# Two helices against a FAS1 domain

Our target was a FAS1 domain-containing protein, and the site was a largely acidic patch of helix, strand and loop, with hydrophobic side chains among the charges.

Here is the target's sequence: MPNLLQTASEAGSFKTLLSAIEKAGISAELENTEGSFTLLAPTDDAFSKLPEEKLNELLEDLPKLRRVLSYHVLDGDVRFEDLTEIFEAPTLEGSIIAVDHEGGIKVNDVPVTKADILADNGVIHAIDGVLMPAILAGS

And here is the starting design, a 73-residue minibinder: MPLFPEPGRKYSVRELRRRIRMYKRIARGLFRRWRELRGDGELYPIAMRYWRMLMIVHAQLREAKRMLREALA

This is the structural model for those sequences.
């Protein structure tokens, strides 16, 4: 079974995310086989909601990009069913995401649009917006 | 607590339902413990041990539910 990054590549809707992950230099961390990860993966459509200048600023600021991308990665194999049982989850960035269950699953008010895309080192959930940790959201 | 499922052991519908209730209770407790401790930098490593235990219990809960569906089929 392919890993998270191969699985995201084969899905075909995560091209911007994968380019950002490679540029940020965190591919090796996400390919680590000693643990499991959950990737909250913004689709290409989700990235298109960002103003072009905001996306470019993010891609040119590698420390900020690494922090934003790490915020999309949860510690452990958190399946869609598990998301219905929790209200918060820790990210690799160090701060938490909030889970809302009303009318479907949302993470920080961003809907999960396709869930439980399985990989050999975790699971991918497609989301329709880019998550920003609180420390960066006011910048 | 013994590992679940034990290799070769067959579980009745009653046993599976009881385990599902137990794992749900344990999971809620582990989530609460993680949440209580996660905001304290000195206790954060302990909090993350509870989170990782929660991930293990969620996996056991999923397996018990799968086995129950199979037993009821």
């Amino acid at each position: 079974m392919p890993n998270l990054l191969q699985t995201a590549s084969e899905a075909g809707s995560f091209k911007t995310l994968l380019s950002a992950i490679e540029k940020a230099g965190i591919s090796a961390e996400l390919e680590n086989t000693e643990g499991s990860f959950t990737l909250l993966a913004p689709t290409d459509d989700a990235f298109s909601k960002l103003p072009e200048e905001k996306l470019n600023e993010l891609l040119e600021d590698l420390p900020k990009l690494r922090r934003v991308l790490s915020y999309h990665v949860l510690d452990g194999d958190v399946r869609f069913e598990d998301l219905t049982e929790i209200f918060e989850a820790p990210t690799l960035e160090g701060s938490i995401i909030a889970v809302d269950h009303e009318g479907g699953i949302k993470v920080n008010d961003v809907p999960v649009t396709k869930a439980d895309i399985l990989a050999d080192n975790g699971v991918i959930h497609a989301i329709d917006g880019v998550l920003m940790p609180a420390i960066l959201a006011g910048s | 607590m013994p590992l679940f499922p034990e290799p070769g052991r067959k579980y009745s519908v009653r046993e599976l339902r009881r385990r599902i209730r137990m794992y749900k209770r344990i999971a809620r407790g582990l989530f609460r413990r993680w949440r209580e401790l996660r905001g304290d930098g000195e206790l954060y490593p302990i909090a993350m041990r509870y989170w990782r235990m929660l991930m293990i219990v969620h996996a056991q809960l999923r397996e018990a539910k799968r086995m129950l569906r199979e037993a009821l089929a």

Every structure and binding effect you will meet was computed, and none was measured.

The binder's first helix laid F31, W34, R35 and R38 against the target's stretch from I86 to P90 and its I96. The second ran from M48, beside the target's D75, to K65, beside its E81. To keep the chains apart, remember that every residue I name from 74 upward is the target's, and every lower one is the binder's. Each mutant was made from, and compared with, the best design so far, which I'll call the parent.

## Around D75 and P90

We began with W51H and R52H. W51 had rested against D75, A89 and P90 and hydrogen-bonded to the D75 backbone, while R52 had formed a salt bridge with D75. Set against the parent, the mutant's predicted binding was far inferior. It could not be placed reliably on the target, perhaps because histidine was too small to stand in for tryptophan, though either mutation could have contributed.

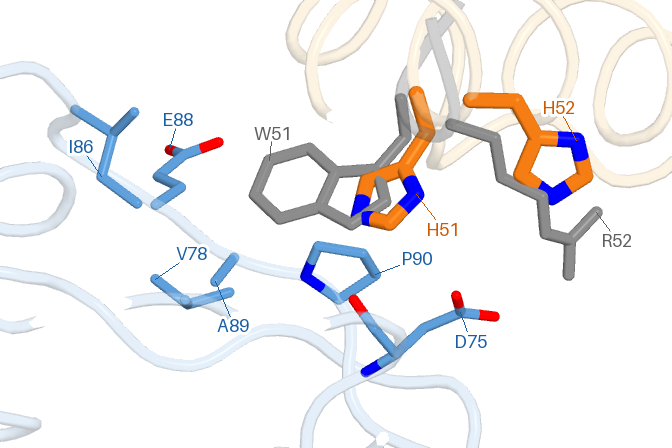
W51H and R52H laid onto the parent's pose near D75, A89 and P90, with old side chains gray, new ones orange and target residues blue. The close-ups each come from a single predicted structure, whose polar contacts are dashed; the text goes by what most predictions agree on, which may be fewer bonds.

Next came R52K and R62Q. R52 had paired with D75, and R62 with D82, while also lying against the like-charged R79. As a result of these mutations, predicted affinity fell sharply. Again no dependable pose emerged. Both salt bridges may have suffered, since lysine is shorter than arginine and glutamine is uncharged.

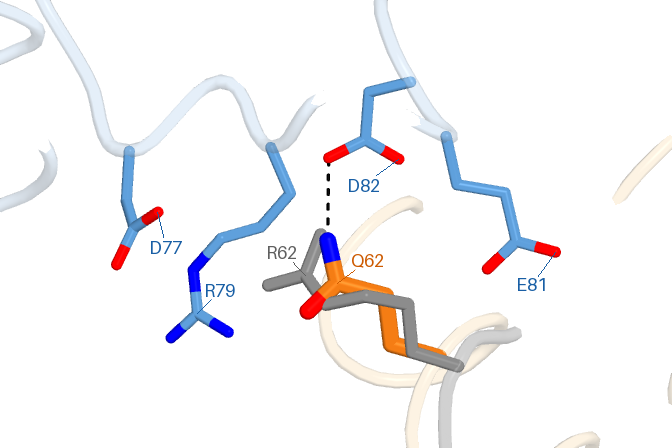
R62Q beside the target's D77, R79, E81 and D82.

R38Y and R52I replaced the arginine that bridged to E88 and touched I96, and the one that bridged to D75. Judged against the parent, the modelled hold was looser. Y38 met P90 and I96 and hydrogen-bonded to the G94 backbone, while I52 found no lasting partner. The new contacts apparently did not repay the lost charge pairing.

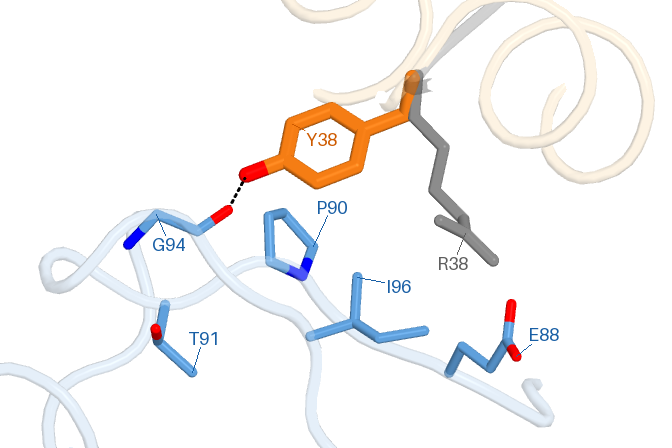
R38Y among the target's E88, P90, G94 and I96.

What about W34Y with W51R? W34 had covered E88, A89, P90 and I96, and W51 had shared A89 and P90 while holding the D75 backbone. With both replaced, affinity was expected to drop steeply. There was no trustworthy pose to inspect, so lost aromatic packing around P90 was only a plausible explanation.

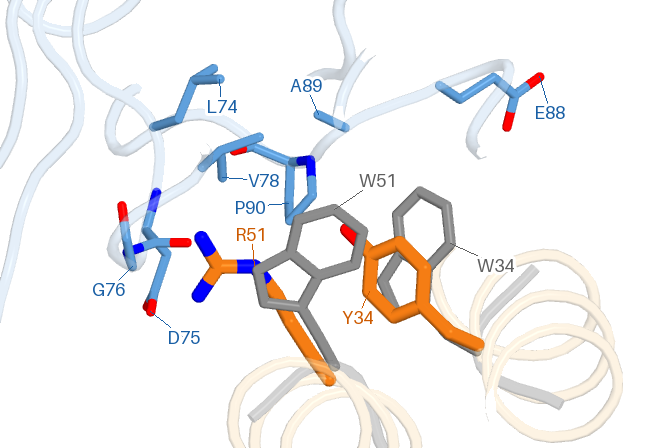
W34Y and W51R laid onto the parent's pose near D75, E88, A89 and P90.

## The periphery, E88 and the acidic helix

L3I and I56A changed a loop residue and a second-helix residue, neither in regular contact with the target. Compared with the parent's, computed binding was indistinguishable. The new side chains stayed clear too, which probably explained it.

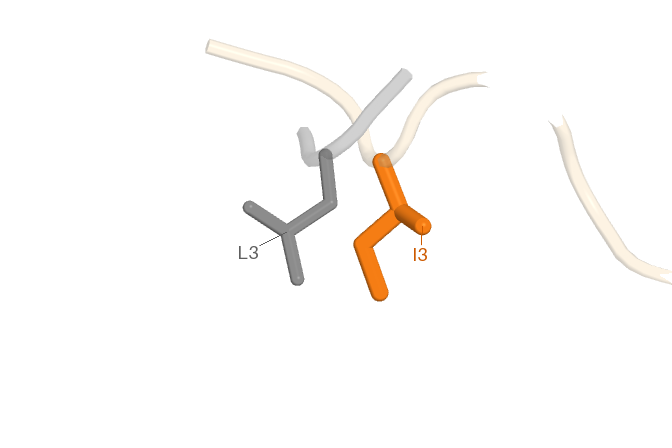
L3I, with no target residue near enough to draw.

Then W34Y returned, with K65R. The tryptophan had spanned E88, A89, P90 and I96, and the lysine had paired with E81. As a result, predicted affinity increased, and this mutant became the parent. Y34 kept touching E88 and P90 and added a hydrogen bond to E88, against which R38 now also settled. R65 bridged to both E81 and E85. Tyrosine's hydroxyl and arginine's broad charged group both suit carboxylates, so either might have earned the gain.

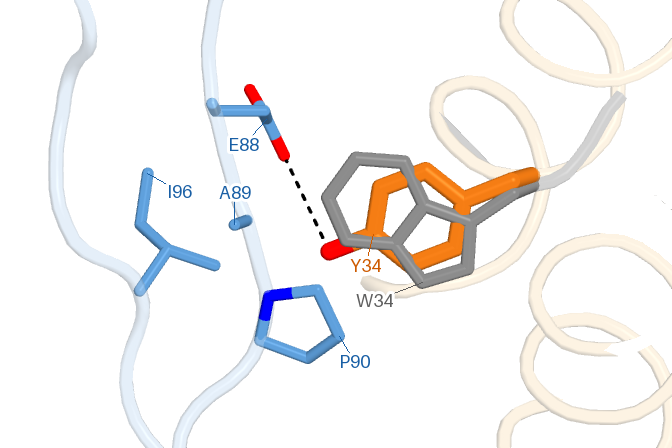
W34Y against the target's E88, A89, P90 and I96.

Y44A and R62P followed. Y44 had only grazed P90 and G94, whereas R62 had leaned on R79 and bridged to D82. Relative to the new parent, the modelled grip was much looser. A44 was out of contact and P62 kept only R79. Although R28 and R65 found new salt bridges, Y34 lost its hydrogen bond, and M48 and W51 their packing against D75. Proline removed a charge and probably also distorted the helix.

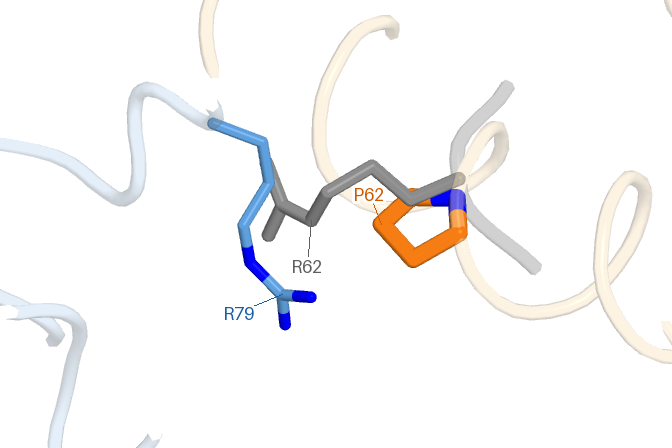
R62P beside the target's R79, with the old binder laid onto the new pose.

Now take M55G and R65V. M55 had lain against G76 and V78, and R65 had bridged to E81 and E85. Given these mutations, affinity was expected to stay put, so the parent remained. Yet G55 made no stable contact, V65 merely brushed E81, and Y34's hydrogen bond disappeared. The contacts did not explain this tolerance.

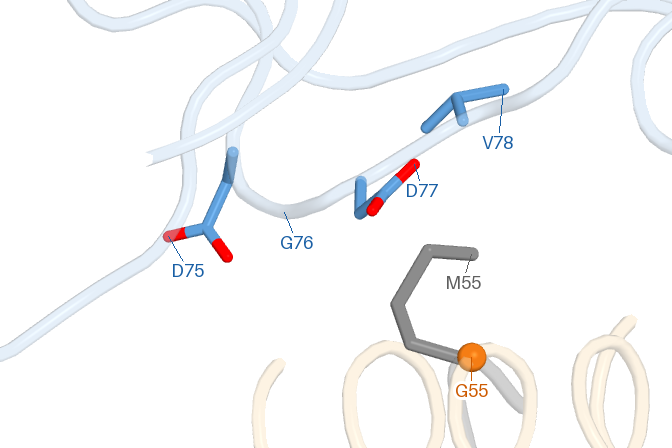
M55G near the target's D75, G76, D77 and V78.

## Along the second helix, from D75 to E85

K24R and W51F altered a lysine that just reached E85 and the tryptophan on D75, A89 and P90. Set beside the parent, this mutant was inferior in predicted binding. R24 gained a salt bridge to E85, and F51 sat against V78, A89 and P90, but the bond to the D75 backbone was gone, and M48 left D75 as well. Phenylalanine lacks tryptophan's ring NH, which suggested that aromatic packing alone was insufficient here.

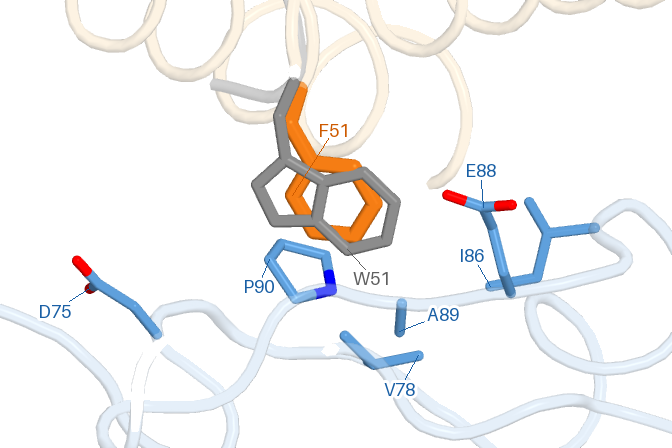
W51F among the target's D75, V78, A89 and P90.

With R52H and H58L, the outgoing arginine had bridged to D75 and the outgoing histidine had touched D82. These mutations raised predicted affinity, and both were carried forward. H52 hydrogen-bonded to D75, L58 lay across D82 and E85, and L61 joined it on E85. Why might leucine suit acidic neighbors? Their side chains have nonpolar carbons behind the charged tips, and leucine could plausibly nestle against those.

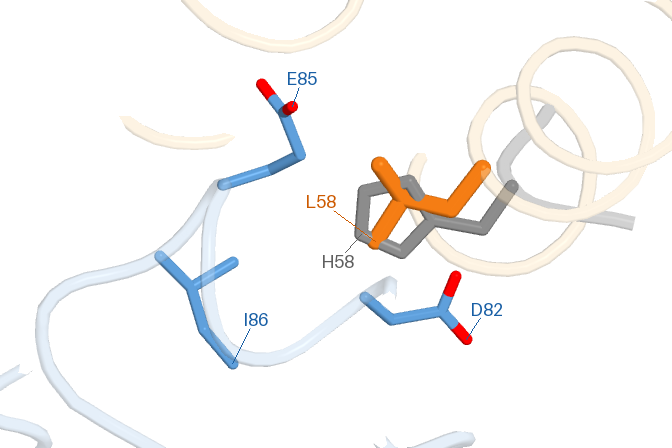
H58L facing the target's D82, E85 and I86.

The next mutant combined I46L, away from the interface, with L58H, at the leucine on D82 and E85. Judged against the parent, its computed hold was far looser. L46 remained out of contact, H58 reached only D82, and L61 came off E85. That pointed to L58 as the likelier source of the preceding gain, although I46L kept the test from being clean.

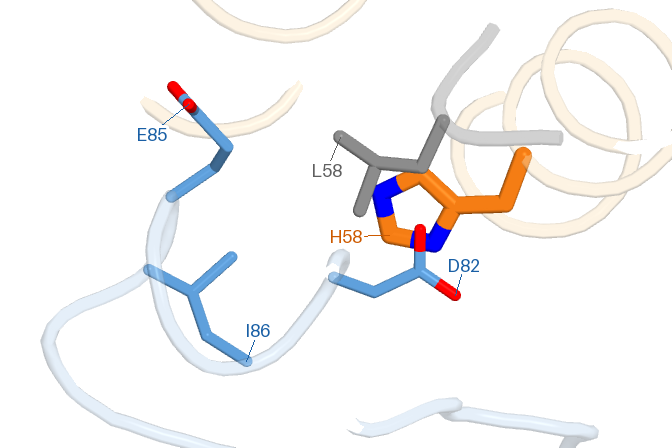
L58H facing the target's D82, E85 and I86.

Consider M48D and L61V. M48 had rested on D75 and P90, and L61 on E85. In this case, affinity was predicted to decrease. D48 put a negative charge beside D75, and the shorter V61 no longer reached the target. Repulsion and lost packing probably outweighed a new bridge from K24 to E85.

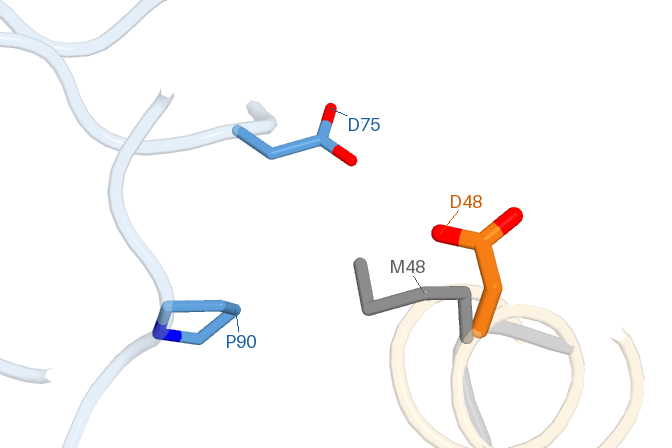
M48D beside the target's D75 and P90.

R62Q and R69N exchanged the arginine that touched R79 and E81 and bridged to D82, along with one that skimmed E81. Against the parent, modelled binding proved much poorer. Q62 stayed on R79 and hydrogen-bonded to D82 and the D77 backbone, while N69 had no regular partner. The binder shifted, with M48 leaving D75 and both L58 and L61 leaving E85. Neutral hydrogen bonds seemed a poor substitute for the salt bridge.

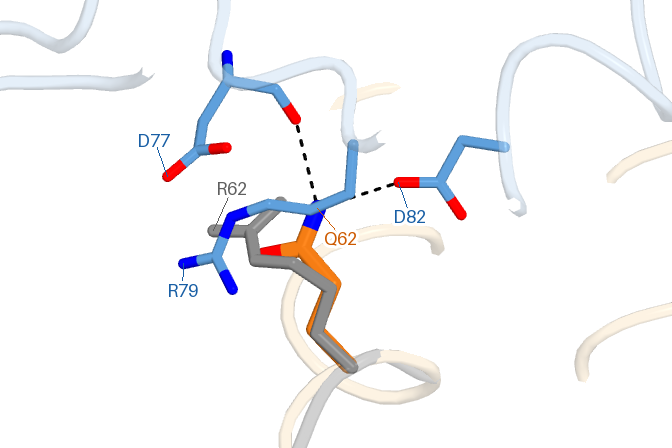
R62Q near D77, R79 and D82, with the old binder laid onto the new pose.

## Outer positions and contact faces of both helices

E15Q and I56A involved residues that made no sustained contact with the target. Predicted affinity held, and the parent was kept. Neither replacement engaged the target, so presumably the interface hardly noticed.

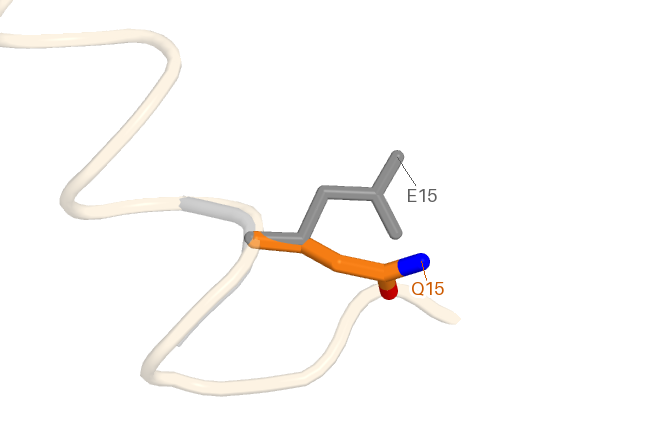
E15Q, with no target residue close enough to show.

Then came R19S, at a position off the interface, and M55T, at the methionine on V78. Compared with the parent's, the modelled hold was neither firmer nor looser, and the mutations were left behind. S19 stayed clear, T55 lightly touched D77 and V78, and W51 picked up I86. As with glycine earlier, position 55 seemed undemanding.

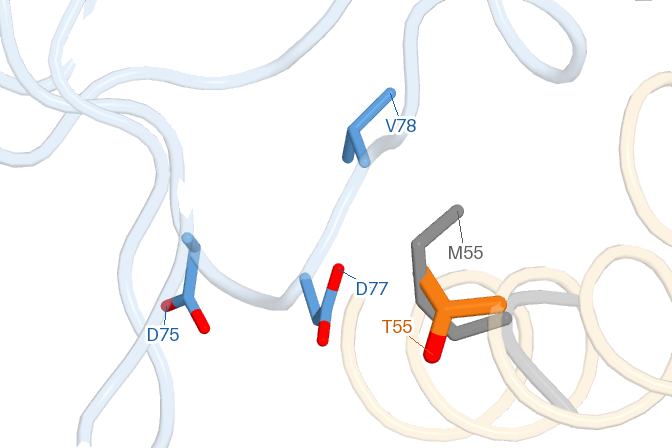
M55T near the target's D75, D77 and V78.

R35H and M48Y replaced a salt-bridge partner of E88 and the methionine on D75 and P90. With these mutations, affinity was expected to decline. H35 hydrogen-bonded to E88. Y48 lay against D75 and hydrogen-bonded to it but missed P90, and H52 lost its own bond to D75. The cost may have come from the lost salt bridge, from tyrosine competing for D75, or both.

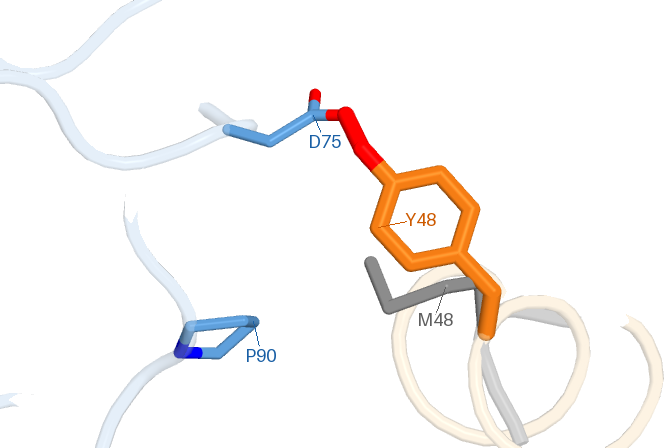
M48Y beside the target's D75 and P90.

P5V and R28K changed a loop proline and a first-helix arginine, neither with a lasting target partner. Set against the parent, the mutant showed about the same predicted binding and was not adopted. V5 and K28 were likewise out of contact, the probable reason.

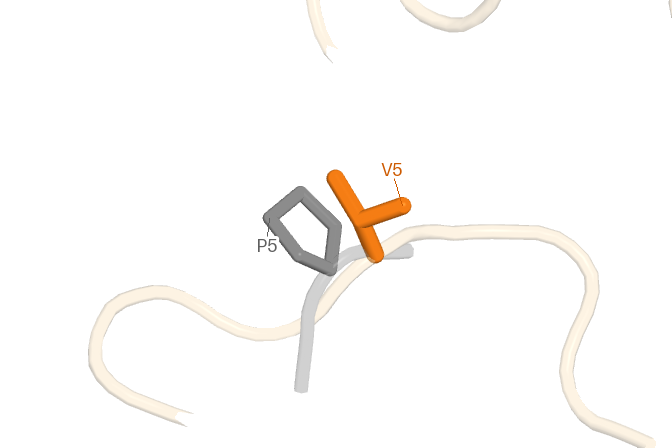
P5V, with no target residue within drawing range.

And Y34M with R62Q? Y34 had sat against E88 and P90, and R62 against R79, E81 and its charge partner D82. As a result of this pair, computed affinity dropped steeply. M34 made no stable contact, while Q62 again touched R79 and bonded to D82 and the D77 backbone. M48 again left D75, and L58 and L61 left E85. The repetition implicated R62Q, though losing the aromatic ring may have added to the damage.

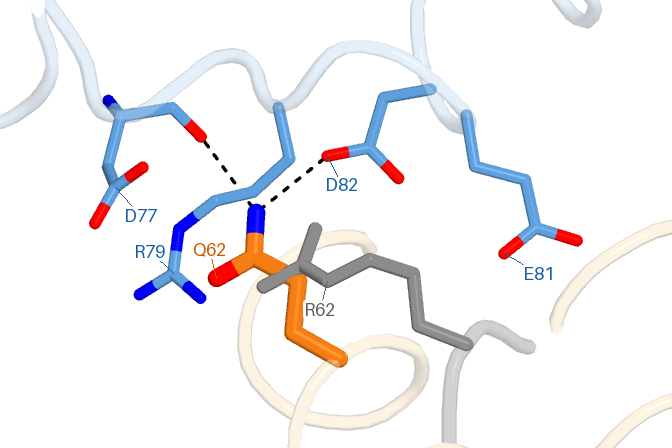
R62Q among the target's D77, R79, E81 and D82.

## The interface as a whole

The best design carried W34Y, R52H, H58L and K65R. Its predicted binding was far better than the starting design's, and its interface was modelled with confidence.

Here is its sequence: MPLFPEPGRKYSVRELRRRIRMYKRIARGLFRRYRELRGDGELYPIAMRYWHMLMIVLAQLREARRMLREALA

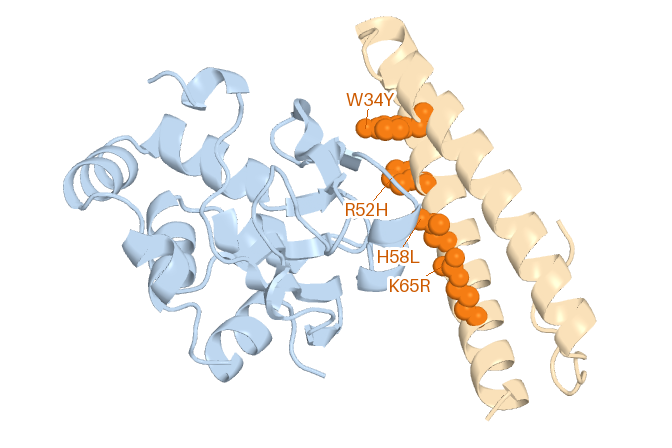
The final complex, with the target pale blue, the binder pale orange and side chains that differ from the start as orange spheres.

So what did this target want? The mutations came in pairs, so the lessons for single positions are inferences. Around the target's P90, the predictions favored an aromatic ring at 34, methionine at 48 and tryptophan at 51, which offered both packing and a hydrogen bond to the D75 backbone. Arginines at 35 and 38 paired with E88, and arginine or histidine at 52 engaged D75. F31 covered I86, F87 and E88 but was never varied.

Along the target's acidic helix, the predictions favored leucines at 58 and 61 against E85, and arginine at 62 for D82. Arginine at 65 bridged to E81 and E85, though it appeared replaceable, as did M55 and several outlying positions. The predictions disfavored an acid beside D75 and histidine in place of L58, and they went against every mutant that gave up W51 or R62.